# Designing a minibinder for a Micrarchaeota ubiquitin-like domain

The target is a ubiquitin-like domain-containing protein from unclassified Candidatus Micrarchaeota.

Target sequence: MSEFNIKVTQTTSGKEIILAVEGDYSVSSVLEVLAENLHLKDRFVLATKENKILNPDMTLEEAEIKENQELLLIPDPTGG

Starting binder: PTLEEQLEYFRRKFRRYFREEQQEEGEALQRIYIRMRKGKGGAKAAFLQQQQQQQASAAAVARILERNYEQALQIYVQLFEERAAAA

This is the structural model for those sequences.
Amino acid sequence: MSEFNIKVTQTTSGKEIILAVEGDYSVSSVLEVLAENLHLKDRFVLATKENKILNPDMTLEEAEIKENQELLLIPDPTGG
Amino acid sequence: PTLEEQLEYFRRKFRRYFREEQQEEGEALQRIYIRMRKGKGGAKAAFLQQQQQQQASAAAVARILERNYEQALQIYVQLFEERAAAA
Repeated sequence: MSEFNIKVTQTTSGKEIILAVEGDYSVSSVLEVLAENLHLKDRFVLATKENKILNPDMTLEEAEIKENQELLLIPDPTGG
Repeated sequence: PTLEEQLEYFRRKFRRYFREEQQEEGEALQRIYIRMRKGKGGAKAAFLQQQQQQQASAAAVARILERNYEQALQIYVQLFEERAAAA
């Protein structure tokens, strides 16, 4: 069992969230935890600083998220 | 919805957060620590472990939020365009 930290910045507020996670957790589970703890009412996505948007159906390992990865929590457009 | 309508929505979203953060926290930034645990069947549970608050000047906070806005806008537009192309 290999637990590691990632850092998520809520772009709209500047809050930083340090999450202790494991590689087999899904991106969608991370998003759900963030929405619950930040009381988000809208939909958000996670992206890397290189503007790569994470697929919610992938695990963190599949998305190649490593220890101390920085991620951005960004509002999800509701169109198209 | 057009790109222009989505950009207006995006601006309103950040404006609301900026206003609320300035009123409630002033010149403070927050760092939150959460431990996620794997539950039965792959479900997760989360535990808030710690919350920290750091004082910062109003100028420093504004600079951080402006940078966040610019980066988020870039990704937001990218995502909108990708979804429009896929439809």

Every structure and outcome here is a computed prediction, and no binding has been measured.

## Strand 1 and helix 2

How does the binder fare with P1→Q, I34→E and E82→D? P1 and E82 have no lasting target contact. I34, on strand 1, rests against the target's I17, L19 and N37 and forms backbone hydrogen bonds with I18 and A20.

Result: The variant ranks far worse, with no reliable placement on the target. A charge in a largely hydrophobic site is the likeliest cause, though it is not tested alone. Mutations are carried forward only when a variant ranks better, so these are dropped.

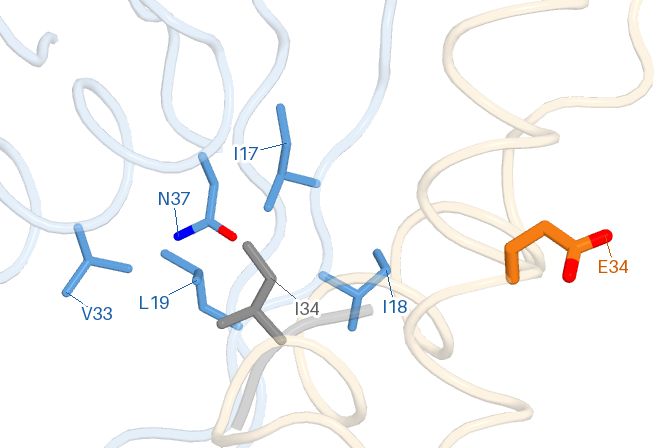
I34→E near the target's I17, L19 and N37, overlaid on the earlier pose, with the old side chain gray, the new one orange and target residues blue. Dashes in these pictures mark polar contacts in a single prediction; the discussion ignores those that don't recur across predictions.

What does Q74→R do on helix 2, where the glutamine only grazes the target's N51?

Result: The ranking is about the same. R74 finds no steady partner, suggesting that this position contributes little.

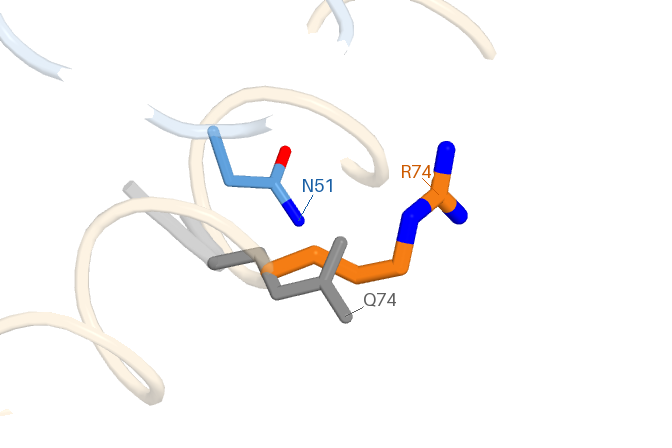
Q74→R beside the target's N51.

What about N68→Q, Q71→N and F80→G, all on helix 2? N68 touches the target's T11, Q71 meets L72 and hydrogen-bonds to the K49 backbone, and F80 brushes P77.

Result: This combination ranks far worse and yields no trustworthy pose. Shortening residue 71 may break its hydrogen bond, and glycine may loosen the helix.

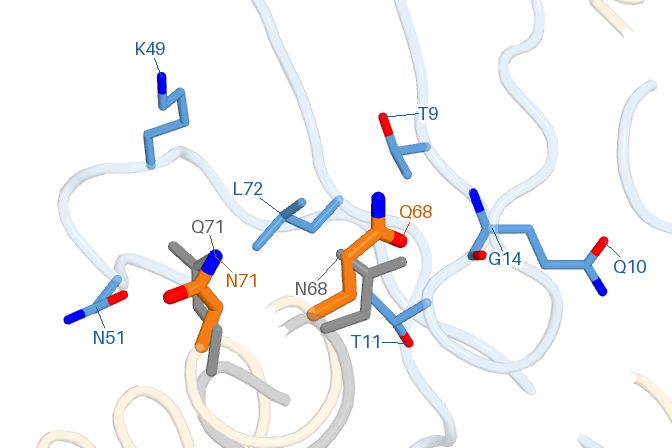
N68→Q and Q71→N near the target's T11, K49 and L72.

What happens with N68→A alone, shrinking the side chain against the target's T11?

Result: It ranks worse. Alanine still touches T11, and the binder's Y17 even gains a hydrogen bond to the target's D42. The contacts do not explain the loss, though alanine may fill the space poorly.

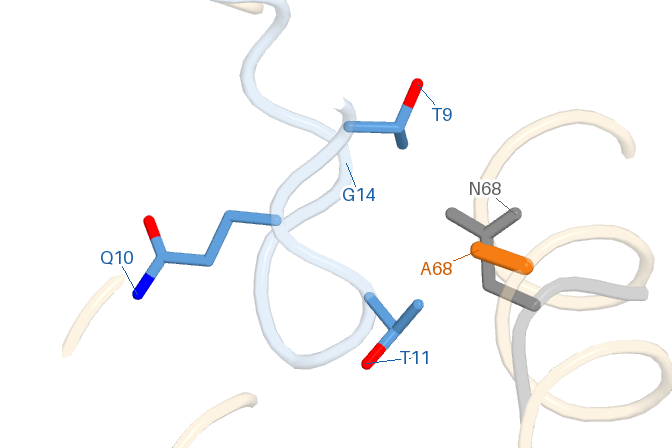
N68→A by the target's T9, Q10 and T11.

## The paired strands and their surroundings

How do R35→L, M36→F and K38→E affect strand 1? R35 and K38 form salt bridges with the target's E3 and D24. M36 nestles among L19, V21, Y25, S29, V30 and V33.

Result: The variant ranks far worse, and its position is uncertain. Both positive partners for the target's acids are gone, and a rigid ring may fit less well than flexible methionine.

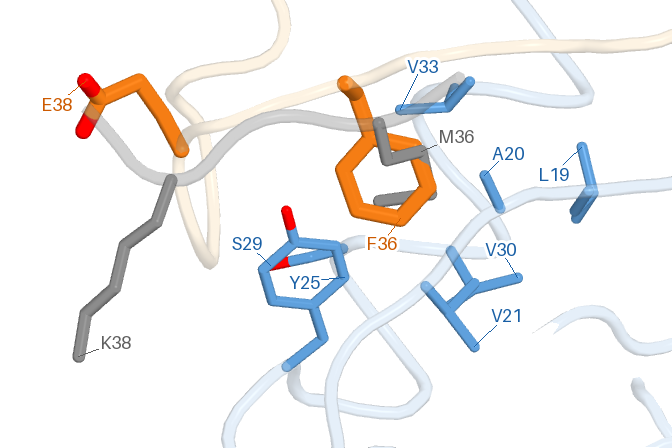
M36→F and K38→E near the target's L19, Y25 and V33.

What follows from Q30→W, Y33→F and M36→V on the same strand? Q30 lies against the target's K15, Y33 against I18, and M36 in its mostly hydrophobic pocket.

Result: No dependable pose emerges from a variant that ranks far worse. Valine may be too short for the pocket, but either aromatic mutation could share the blame.

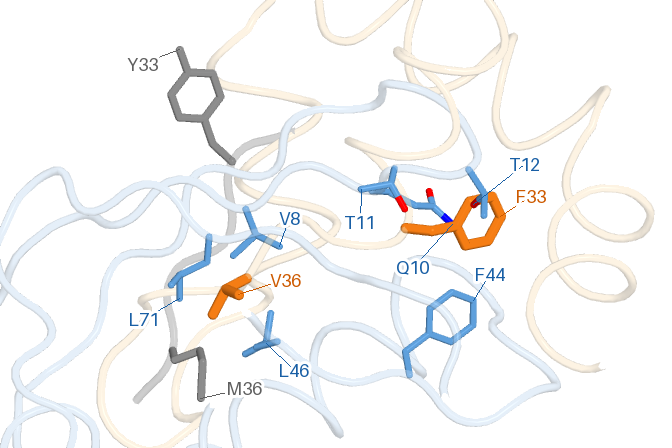
M36→V and Y33→F overlaid on the earlier pose, with target residues including T11, F44 and L46.

Where do I32→T, Q71→A and Q78→A lead? I32 pairs its backbone with the target's E16 and I18. On helix 2, Q71 and Q78 hydrogen-bond to the backbones of the target's K49 and N51.

Result: Together they rank worse, without a clear binding mode. Threonine can still pair through its backbone, whereas alanine cannot replace the glutamines' side-chain bonds, which makes helix 2 the likelier source.

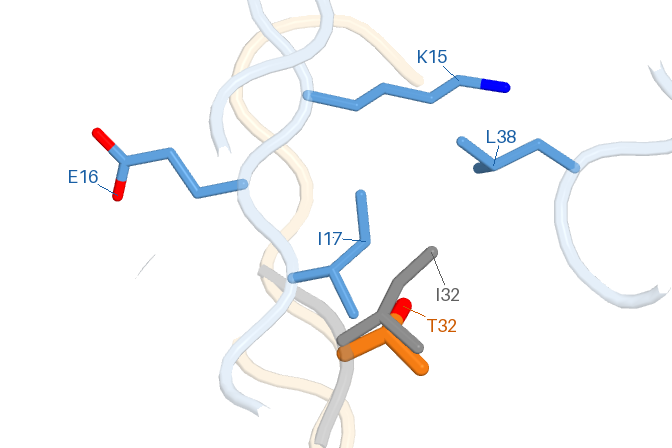
I32→T near the target's E16, I17 and L38.

## Around the target's T11 and D42

What comes of K13→R, K44→L and N68→L? K13, on helix 1, forms a salt bridge with the target's D42. K44, on strand 2, touches the target's S29, and N68 touches T11.

Result: The variant ranks better and becomes the best design so far. R13 keeps the bridge and reaches the target's P75, L44 lies against Y25, and L68 spans T9 and T11. Leucine plausibly suits the tyrosine ring and threonine methyl groups, although no mutation is isolated.

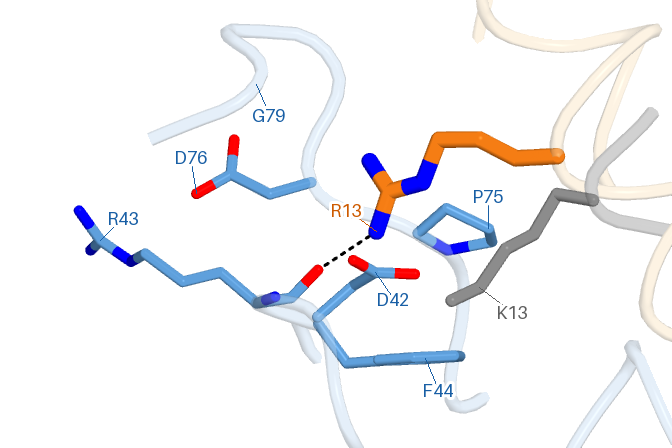
K13→R near the target's D42 and P75.

How do Y17→L, Y33→W and L68→I compare? Y17, on helix 1, touches the target's T12 and F44 and hydrogen-bonds to D42. Y33 meets I18, and L68 covers T9 and T11.

Result: The ranking hardly moves. L17 loses the hydrogen bond but contacts T12, D42 and P75, while W33 and I68 keep the same partners. Comparable hydrophobic coverage seems sufficient.

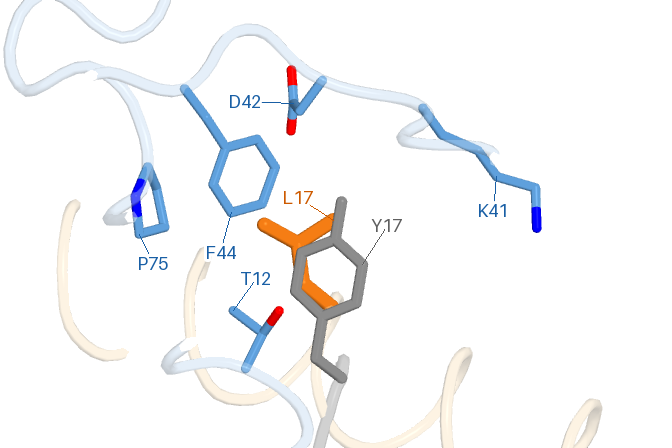
Y17→L among the target's T12, D42 and P75.

What is the effect of R13→K, F18→Q and L79→Y? R13 bridges to the target's D42 and touches P75. F18, also on helix 1, skims T12, and L79, on helix 2, rests on P77.

Result: This variant ranks far better, and all three mutations are kept. Q18 contacts T12 and hydrogen-bonds to the T11 backbone, while Y79 spreads across I53, P77 and T78. K13 only brushes D42 here, so the gain probably comes from a polar partner for the loop, a broader ring, or both.

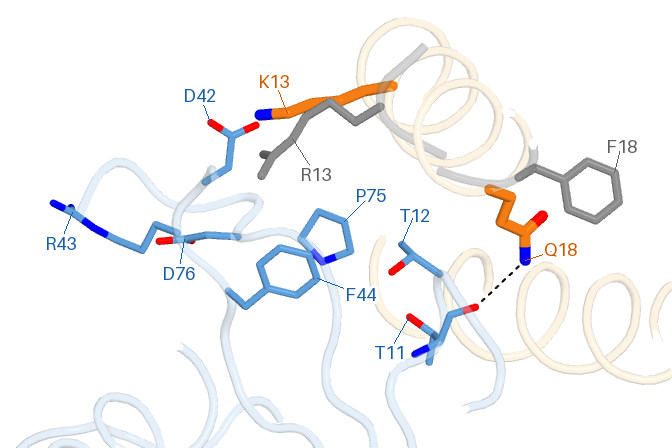
R13→K and F18→Q near the target's D42, T11 and T12.

What does E25→Q change, at a helix 1 position with no persistent target contact?

Result: It ranks better and is carried forward. Q25 hydrogen-bonds to the target's S13 backbone, and the binder's E21 gains a bond to Q10. An amide can donate a hydrogen bond where glutamate cannot, and removing a charge near E21 may also help.

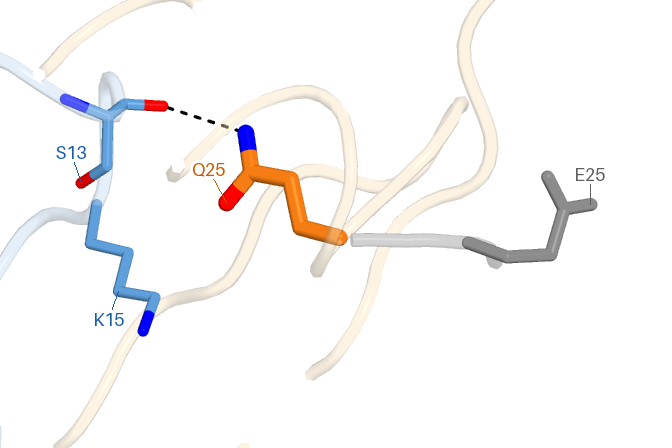
E25→Q by the target's S13 and K15, with the old binder overlaid on the new pose.

How does the design respond to Y17→L, Q25→N and I32→K? Y17 contacts the target's T12, D42 and P75, Q25 bonds to S13, and I32 pairs with E16 and I18.

Result: It ranks about level with the best design so far. L17 gives up D42, and N25 scarcely reaches S13. K32 keeps the pairing and adds a hydrogen bond to the target's N37 backbone, perhaps offsetting those losses.

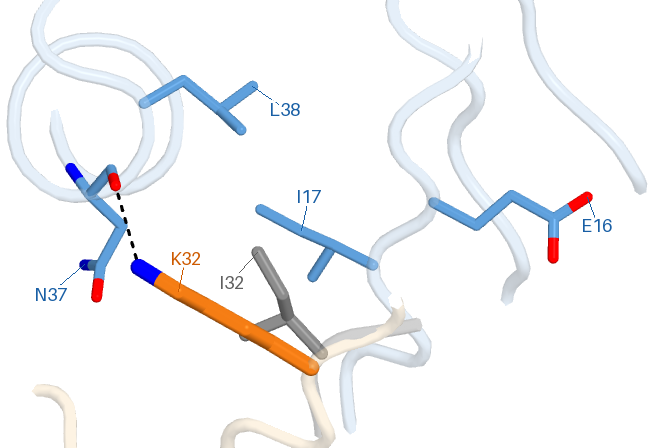
I32→K near the target's E16, I17 and N37.

## Strand 1 and the flanking helices

What if Q25→N comes with R35→Y and M36→W? Q25 bonds to the target's S13 and R35 bridges to E3. M36 fills its pocket and pairs with the A20 backbone.

Result: The variant ranks far worse. N25 again falls short of S13, and Y35 touches E3 without a salt bridge. W36 loses both L19 and the A20 pairing, suggesting that its bulk displaces the strand. Since Q25→N was tolerated in other company, suspicion falls on the strand mutations.

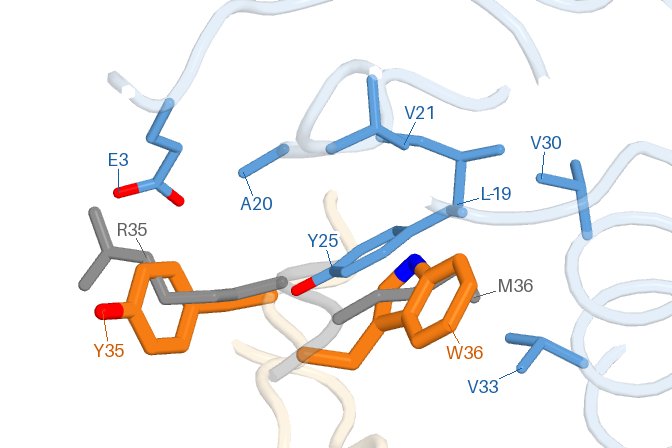
M36→W and R35→Y near the target's E3, L19, A20 and V33.

How do K13→I, I34→N and Y79→F turn out? K13 now bridges to the target's D42, I34 sits on I17 and L19, and Y79 covers I53, P77 and T78.

Result: They rank far worse, leaving the placement unresolved. Phenylalanine retains the ring, so the lost charge at 13 and a polar group in the hydrophobic site at 34 are likelier causes.

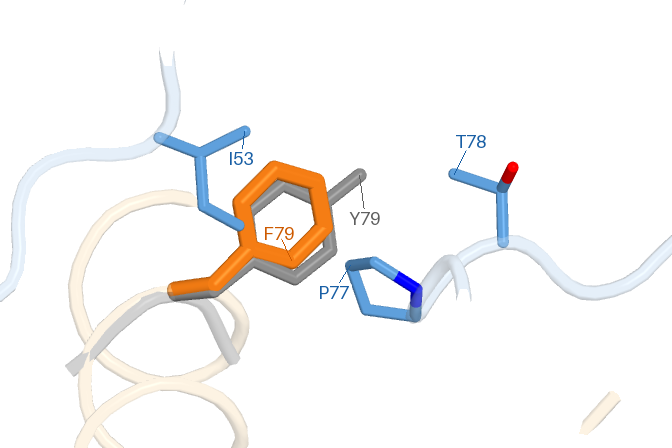
Y79→F by the target's I53, P77 and T78.

What do Y17→I, R37→P and L68→E bring? Y17 hydrogen-bonds to the target's D42 and touches T12 and P75. R37, on strand 1, grazes Y25, and L68 covers T9 and T11.

Result: The trio ranks worse. I17 and E68 keep their neighbors, minus the D42 hydrogen bond, and P37 makes a backbone bond to Y25. Elsewhere, the binder's Q18 leaves the loop and R16 replaces K13 as partner to D42. Leucine was tolerated at 17, so isoleucine's branching, the proline or the charge at 68 may be responsible.

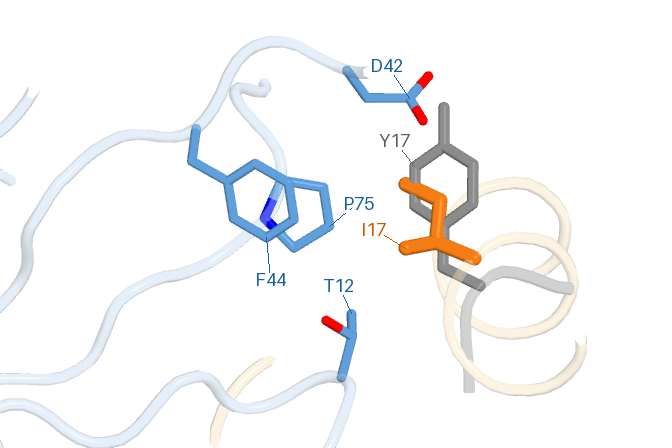
Y17→I among the target's T12, D42 and P75.

## Helix 1 along the target's T11–S13 loop

What happens with E21→N, Q22→L and Q78→S? E21 hydrogen-bonds to the target's Q10 and touches T12 and S13. Q22 has no regular partner, and Q78 leans on N51.

Result: There is little change in rank. N21 bonds to the T12 backbone instead, L22 stays clear of the target, and S78 just brushes N51. One polar contact apparently substitutes for another.

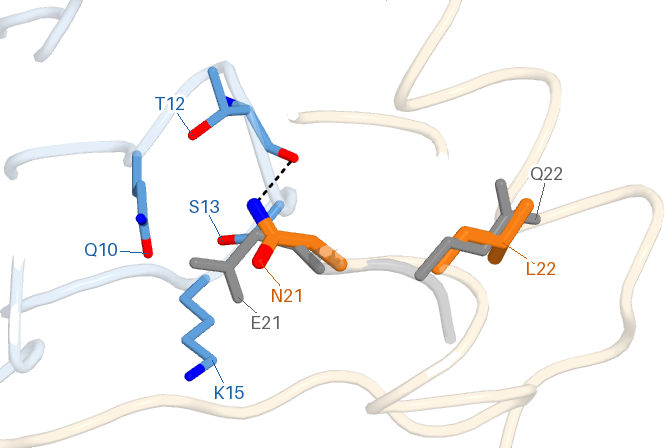
E21→N and Q22→L near the target's Q10, T12 and S13.

How about K13→E, F14→V and Q18→A? K13 pairs with the target's D42, F14 sits against T11, T12 and P75, and Q18 bonds to the T11 backbone.

Result: This set ranks far worse. E13 puts a negative charge beside D42, while V14 and A18 hardly reach T12. Repulsion and lost packing probably combine.

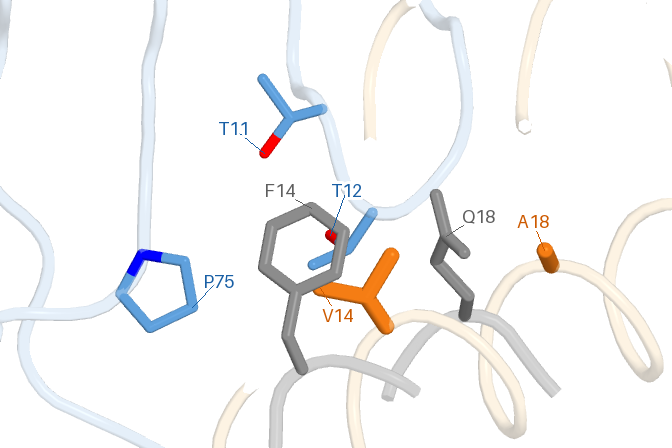
F14→V and Q18→A by the target's T11, T12 and P75.

What do E21→H, R35→N and Y76→I do? E21 bonds to the target's Q10, and R35 bridges to E3. Y76, on helix 2, touches I74 and P77 and hydrogen-bonds to the P75 backbone.

Result: The variant ranks worse. H21 bonds to T12, N35 keeps a hydrogen bond to E3, and I76 retains the packing without the P75 bond. The binder's K13 and Q18 also lose their bonds to D42 and T11. Weakened polar anchoring is a plausible explanation.

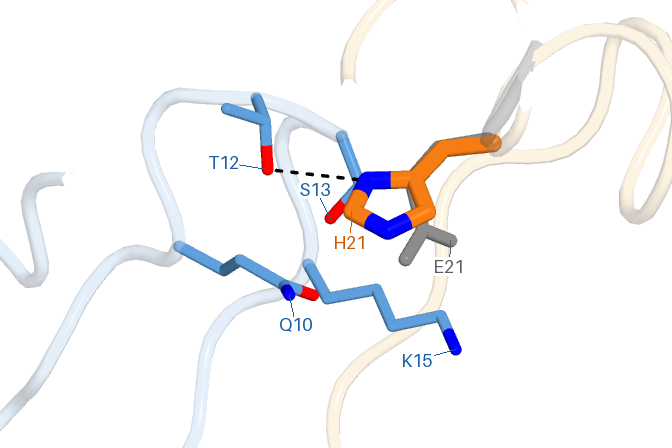
E21→H near the target's Q10, T12 and S13.

## What this target wants

The best design overall carries F18→Q, E25→Q, K44→L, N68→L and L79→Y. It ranks far better than the start and has a confidently predicted interface.

Final binder: PTLEEQLEYFRRKFRRYQREEQQEQGEALQRIYIRMRKGKGGALAAFLQQQQQQQASAAAVARILERLYEQALQIYVQYFEERAAAA

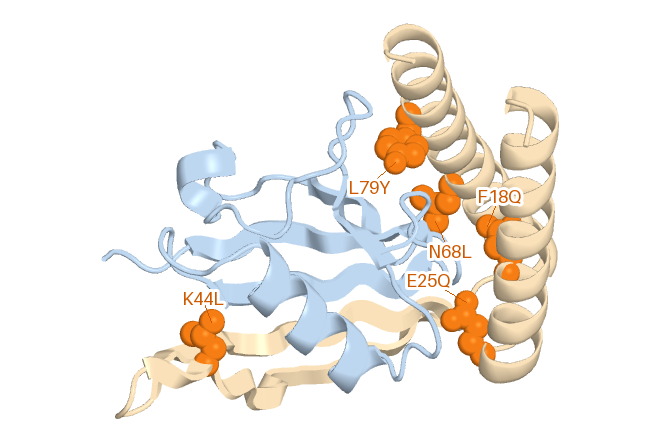
The final complex, with the target pale blue, the binder pale orange and side chains that differ from the start as orange spheres.

The predictions favor a binder strand paired with the target's E16–A20, with hydrophobic I34 on I17 and L19 and flexible M36 in the pocket by V30 and V33. Positive side chains at binder positions 13, 35 and 38 complement the target's D42, E3 and D24.

Along the target's T11–S13 loop, they favor aromatic F14 beside hydrogen-bonding side chains at binder positions 18, 21 and 25, with leucine or isoleucine at 68. The binder's L44 covers the target's Y25, while I75, Y76 and Y79 cover the surface around I53, I74 and P77. Binder positions 17, 22, 32, 74 and 78 tolerate some change.

The predictions disfavor polar or charged residues at binder position 34, aromatic rings or valine at 36, alanine at 68, shorter side chains at 14 and 71, and loss of the positive charges. Of these, only alanine at 68 is tested alone, so the rest are inferences from combined mutations.